A leucine on a helix of the target, a DUF1858 domain-containing protein from the Asgard group, sat where the heavy chain (HC) and light chain (LC) of the starting antibody Fv met. All structures and binding effects described here are model predictions, not experimental findings.

Target sequence: MSSFKERNVECILAILKKQNPATTKEIMAMRDLFPDICAGCTSGGDVILAGKELVEQGVVEREWSSTGFIWKLISSLNENA

Starting Fv: VH: QVQLQESGPGLVKPSETLSLTCTVSGFSITFANIHWVRQAPGKGLEWLGVIALKDHTLYNTPFTSRLTISVDTSKNQFSLKLSSVTAADTAVYYCARMADAALDHWGQGTLVTVSS VL: EIVLTQSPDFQSVTPKEKVTITCRASQSVSSNLHWYQQKPDQSPKLLIKHASTLESGIPSRFSGSGSGTDFTLTINSLEAEDAATYYCQQYKKYPLTFGQGTKLEIK

Predicted starting complex, target first:
Amino acid sequence: MSSFKERNVECILAILKKQNPATTKEIMAMRDLFPDICAGCTSGGDVILAGKELVEQGVVEREWSSTGFIWKLISSLNENA
Amino acid sequence: QVQLQESGPGLVKPSETLSLTCTVSGFSITFANIHWVRQAPGKGLEWLGVIALKDHTLYNTPFTSRLTISVDTSKNQFSLKLSSVTAADTAVYYCARMADAALDHWGQGTLVTVSS
Amino acid sequence: EIVLTQSPDFQSVTPKEKVTITCRASQSVSSNLHWYQQKPDQSPKLLIKHASTLESGIPSRFSGSGSGTDFTLTINSLEAEDAATYYCQQYKKYPLTFGQGTKLEIK
Repeated sequence: MSSFKERNVECILAILKKQNPATTKEIMAMRDLFPDICAGCTSGGDVILAGKELVEQGVVEREWSSTGFIWKLISSLNENA
Repeated sequence: QVQLQESGPGLVKPSETLSLTCTVSGFSITFANIHWVRQAPGKGLEWLGVIALKDHTLYNTPFTSRLTISVDTSKNQFSLKLSSVTAADTAVYYCARMADAALDHWGQGTLVTVSS
Repeated sequence: EIVLTQSPDFQSVTPKEKVTITCRASQSVSSNLHWYQQKPDQSPKLLIKHASTLESGIPSRFSGSGSGTDFTLTINSLEAEDAATYYCQQYKKYPLTFGQGTKLEIK
């Protein structure tokens, strides 16, 4: 139970490494390709909560659109190589 | 209502490319995960691969060099190509939709025979 | 990859009997396991998802149980139309894998 929040962050990051940028719906469509780390990501609300944490950490930025939030990895200068 | 239907040639010669289509309706093709599964005559089910968001694919290990799964959204069609076929590739081929991590809707299947 | 081994491979059964089919995974799949039914000359049909959740439209005589490595499909009071091959399938890890199947025949 306590690990799903941390795993949902890893889920979003794994998806964004394949689909960047991505809407919340696109993230939801990709989660079944990562069934272990995305097991706790069951709704768009789970995506939004984990995405907000990534924004607070400075790893992801978000933009509001007519289709909801768009999530984007911040430039490679902020990524660990 | 959700529908999937496979089509393609029933006979393919050894060393050639097997090419199938899966025509779908009743759900969003853009956000769907479509899987391909085959079944050799009298044998069990073998997972081949999946496509999501039109260009994200995973393939079963034995097929990584021979298999291509793609989508044409304008035609509501998914495609499977398997190159360099042998008699071991003779099977019924299915496409199936994944929802809630389960293959909840399957096409009727199409038999492909690899023979000279 | 995760290997699923079903038991038995084949079983001849009498109507109204309770039937149990097992599936053993080579490593833990948590509850990430589904069951499918395939009748002769038909496509597979989803019966049970997530180890124990009955799919909509499936008769209540079907049930699933287990977690980790050991899973069971149970048919309470077998019906003649239940003659089919049954497959377990794990979705814990890609590549997705199926058990080898269990064929049930009447009498």

That leucine was target L33. Antibody residues are marked HC or LC and numbered sequentially along each chain. Each mutant was made from the parent sequence, meaning the best design up to that point.

## Mutant 1: HC L58G and LC Y94I

The form with HC L58G and LC Y94I was predicted to perform far worse than the parent sequence. Both original residues had touched target L33, and LC Y94 had also met target P35 and hydrogen-bonded to the D32 backbone. No reliable pose emerged, and the edits' effects could not be separated.

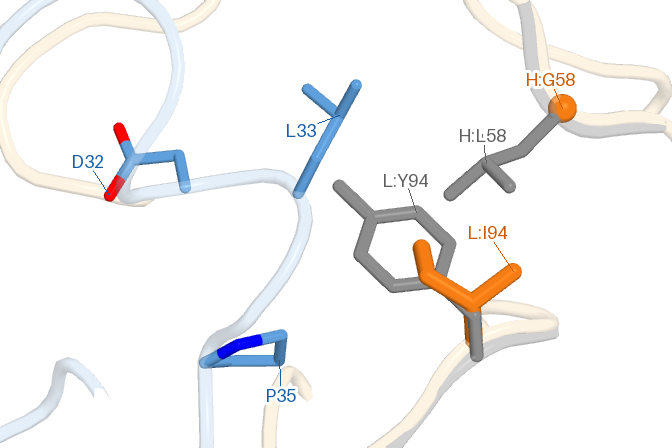
HC L58G and LC Y94I are laid onto the parent's pose near target D32, L33 and P35, with old side chains gray, new ones orange and target residues blue. Here and below, any dashes link polar atoms that lie close in one sampled model; the text counts only contacts that most of the models share.

## Mutant 2: HC L53Y

The computed effect of HC L53Y on binding was strongly unfavorable. Leucine had nestled among target Q19, E26, A29 and M30. Tyrosine may have been too bulky there, though the mutant could not be placed with confidence.

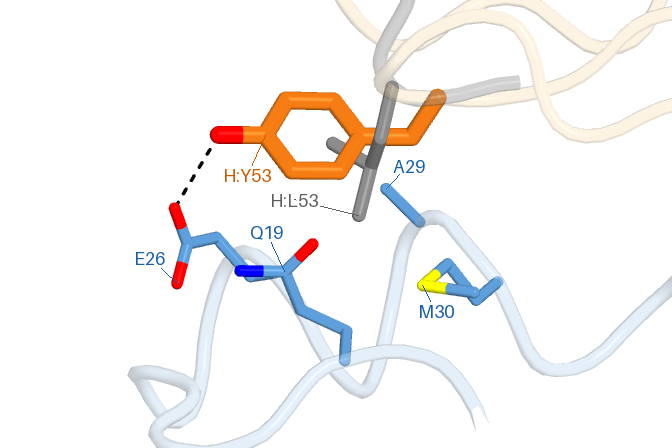
HC L53Y is shown with target Q19, E26, A29 and M30.

## Mutant 3: HC F31L

With HC F31L, predicted affinity fell below that of the parent sequence. Phenylalanine had covered target K25, E26 and A29. Leucine kept K25 and E26 but lost A29, as did HC L53, suggesting that the ring's reach helped seat this helix.

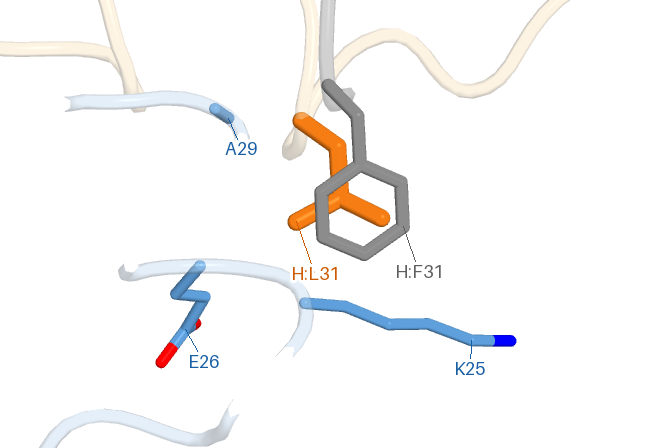
HC F31L is shown with target K25, E26 and A29.

## Mutant 4: HC A52P

For HC A52P, the prediction was greatly weakened binding. Alanine had rested against target L33, and the mutant had no dependable pose. Proline restricts the backbone and removes its amide hydrogen, so it may have distorted CDR-H2.

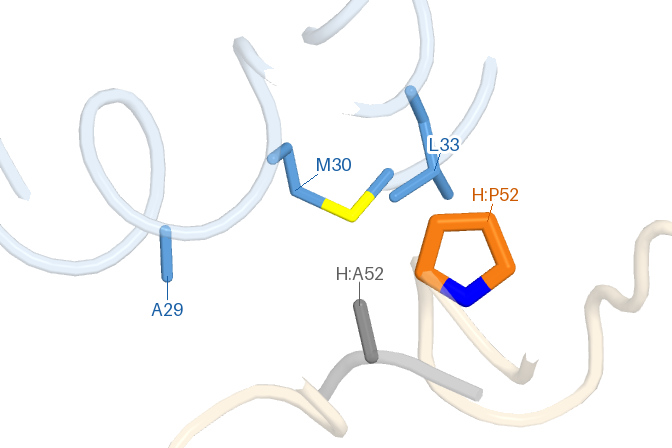
HC A52P is laid onto the parent's pose beside target A29, M30 and L33.

## Mutant 5: HC A99E

The HC A99E form was predicted to outperform the parent sequence, and the edit was carried forward. Neither alanine nor glutamate at this CDR-H3 position touched the target consistently, so the contacts did not explain the gain.

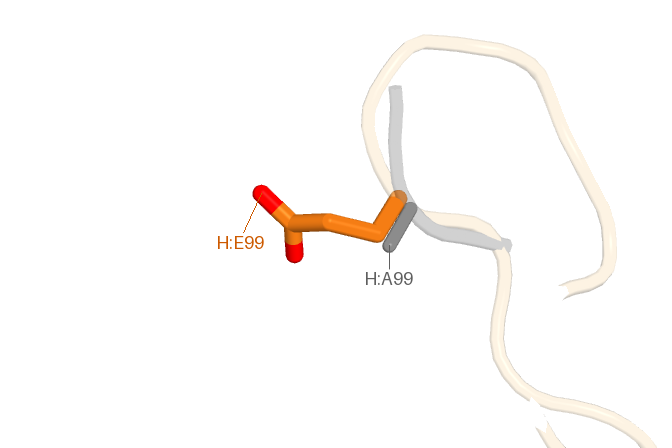
HC A99E is shown with no target residue close enough to draw.

## Mutant 6: LC Y94L

LC Y94L had an unfavorable effect on modelled binding. Leucine still lay against target L33 and P35 but could not replace tyrosine's hydrogen bond to the D32 backbone. The bond from the HC A101 backbone to target D32 also disappeared. A new backbone-to-backbone hydrogen bond between LC K92 and target D36 apparently did not compensate.

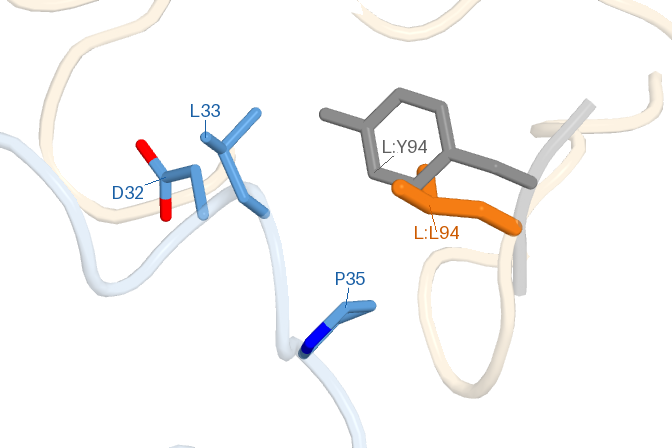
LC Y94L is shown with target D32, L33 and P35.

## Mutant 7: HC H56I

With HC H56I, expected affinity dropped far below that of the parent sequence. Histidine had contacted target K18, Q19 and M30 and hydrogen-bonded to Q19. Isoleucine's side chain cannot form that bond, a plausible cause, although there was no trustworthy pose to check.

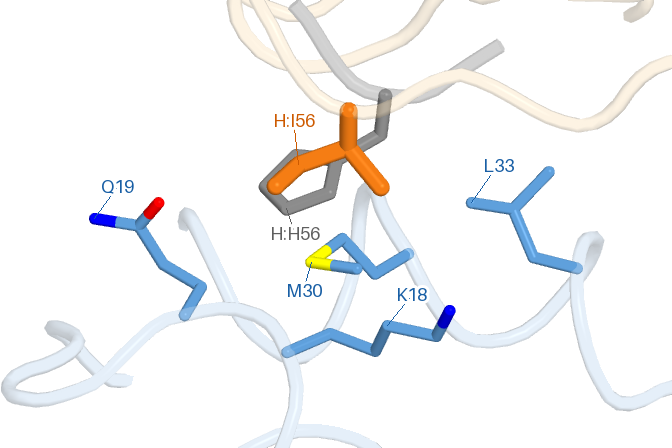
HC H56I is shown with target K18, Q19, M30 and L33.

## Mutant 8: HC F31L

For HC F31L, now alongside HC E99, the call was again weaker predicted binding. Leucine reached target K25 and E26 but not A29, and HC L53 once more lost its hold on that alanine.

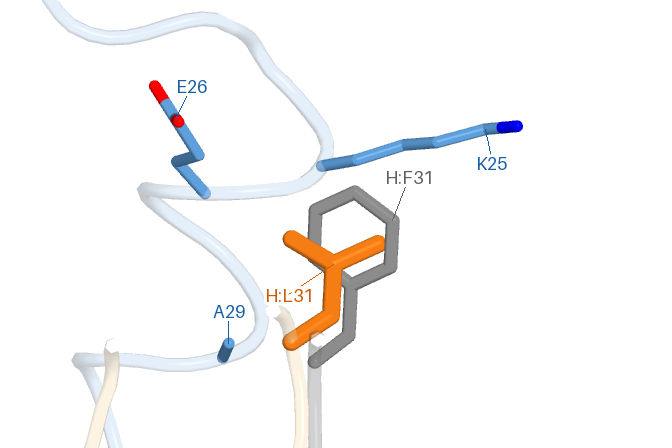
HC F31L appears beside target K25, E26 and A29.

## Mutant 9: HC A52L and HC H56L

The form combining HC A52L and HC H56L performed far worse than the parent sequence in the model, with no reliable pose. The first edit enlarged a small residue facing target L33, and the second removed the hydrogen-bond partner of target Q19. Crowding, lost polarity or both could have been responsible.

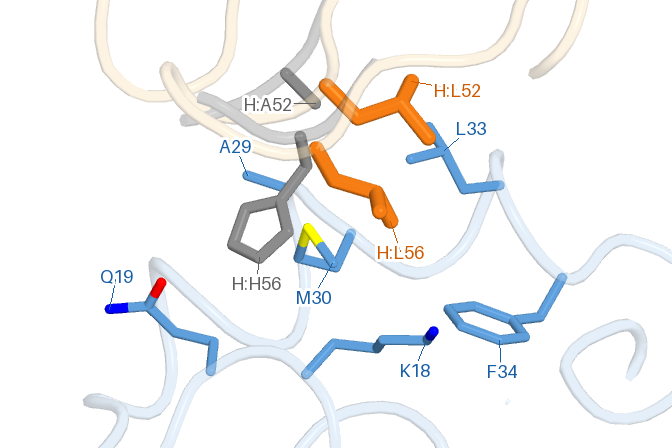
HC A52L and HC H56L are laid onto the parent's pose near target K18, Q19, A29, M30, L33 and F34.

## Mutant 10: HC L53H and HC H56E

Together, HC L53H and HC H56E had a strongly unfavorable effect on computed binding. Both original residues had leaned on target Q19 and M30. More polar replacements may have suited the nonpolar methionine poorly, but the pose was uncertain and neither edit was tested alone.

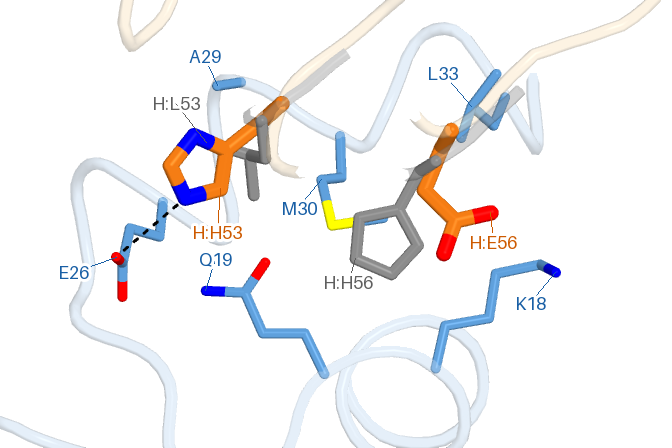
HC L53H and HC H56E are shown with target K18, Q19, E26, A29, M30 and L33.

## Mutant 11: LC V29I and LC N32L

With LC V29I and LC N32L, predicted affinity rose above that of the parent sequence, and both CDR-L1 edits were kept. LC position 29 had no stable target contact before or after. LC N32 had grazed target P35, whereas leucine just brushed target D36. These marginal contacts neither explained the gain nor singled out an edit.

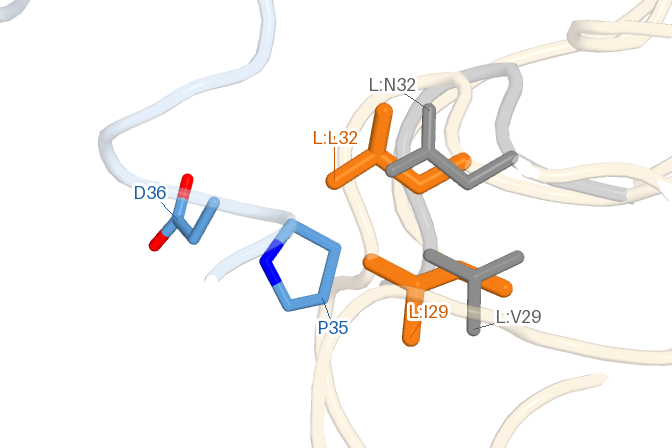
LC V29I and LC N32L are shown with target P35 and D36.

## Mutant 12: LC Y94K

For LC Y94K, the modelled result was much weaker binding. Lysine kept the hydrogen bond to the target D32 backbone but gave up the packing against L33 and P35. Leucine had made the opposite trade, which suggested that tyrosine was valuable for doing both jobs.

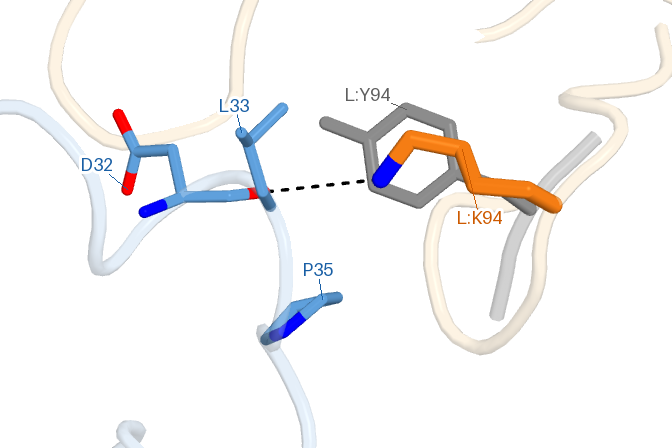
LC Y94K is shown with target D32, L33 and P35.

## Mutant 13: HC A101F

The HC A101F form was predicted to bind better than the parent sequence, and the edit was retained. Alanine at this CDR-H3 position had offered only a hydrogen bond from its backbone to target D32. Phenylalanine instead spread across target R31, D32, P35, C38 and A39, probably burying more surface. Target D32 also gained a hydrogen bond from HC N33 and packing from both HC N33 and LC Y94.

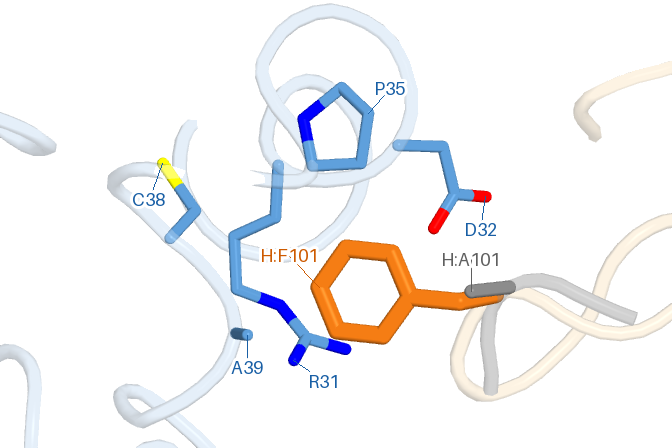
HC A101F is shown with target R31, D32, P35, C38 and A39.

## Mutant 14: HC L53Y and HC H56L

The joint effect of HC L53Y and HC H56L on predicted binding was strongly unfavorable. Tyrosine kept target E26, A29 and M30 and added a hydrogen bond to E26, but lost Q19. Leucine touched only target L33, abandoning histidine's contacts with K18 and M30 and its bond to Q19. Elsewhere, HC V50 left target L33, and LC Y94 no longer packed against target D32. The new bond seemingly could not offset these losses.

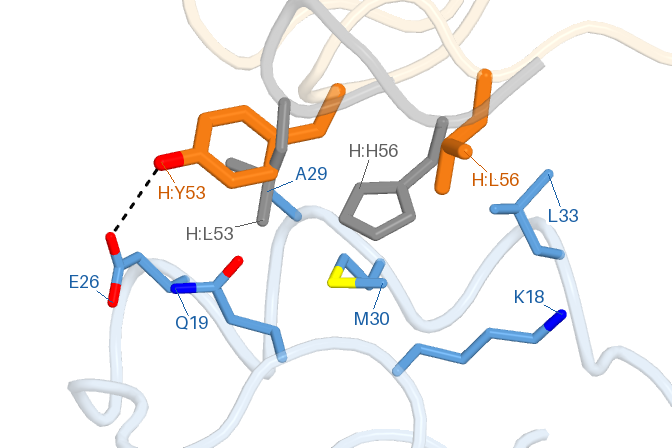
HC L53Y and HC H56L are shown with target K18, Q19, E26, A29, M30 and L33.

## Mutant 15: HC V50W

With HC V50W, computed affinity fell far below that of the parent sequence. Valine had touched target L33. Tryptophan reached target D32 as well, but the pose shifted and HC A52 lost target L33, suggesting that the large ring displaced its neighbors.

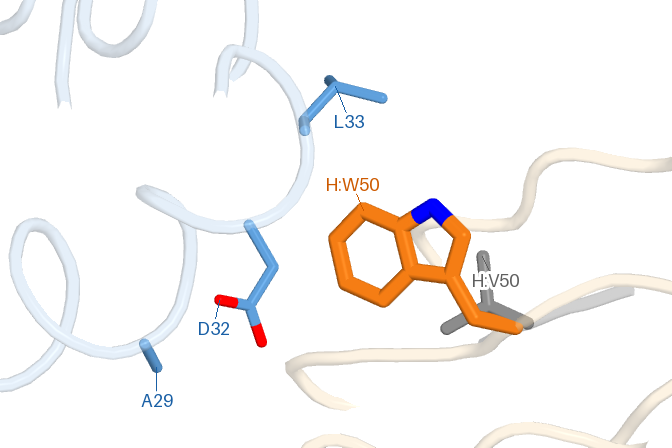
HC V50W is shown with target A29, D32 and L33.

## The resulting design

Mutant 13 was the best overall. It carried HC A99E, HC A101F, LC V29I and LC N32L, and its predicted binding was far better than that of the start.

Final Fv: VH: QVQLQESGPGLVKPSETLSLTCTVSGFSITFANIHWVRQAPGKGLEWLGVIALKDHTLYNTPFTSRLTISVDTSKNQFSLKLSSVTAADTAVYYCARMEDFALDHWGQGTLVTVSS VL: EIVLTQSPDFQSVTPKEKVTITCRASQSISSLLHWYQQKPDQSPKLLIKHASTLESGIPSRFSGSGSGTDFTLTINSLEAEDAATYYCQQYKKYPLTFGQGTKLEIK

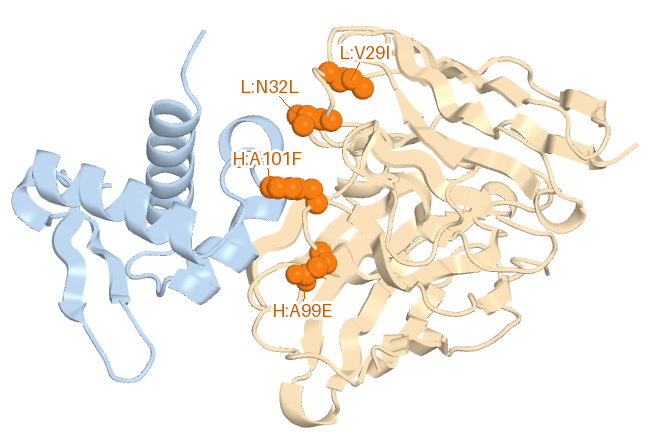
The final complex is shown with the target pale blue, the binder pale orange and side chains that differ from the start as orange spheres.

The predictions favored aromatic side chains at HC F31, spanning target K25, E26 and A29, and at HC F101, covering the patch around target R31, P35 and C38. LC Y94 combined a ring for target L33 and P35 with a hydrogen bond to the D32 backbone. In CDR-H2, they favored compact HC V50 and HC A52 against target L33, aliphatic HC L53 against target A29 and M30, and HC H56 as a hydrogen-bond partner for target Q19.

HC N33 and HC M98 also engaged target D32, and LC K92 formed a salt bridge with target D36, though none of these was varied. HC E99 and the pair of LC I29 and LC L32 were favored without a clear structural reason.

The predictions argued against bulk or proline in CDR-H2 beside target L33, a ring in place of HC L53, a smaller residue for HC F31, and replacements for HC H56 or LC Y94 that sacrificed either packing or hydrogen bonding.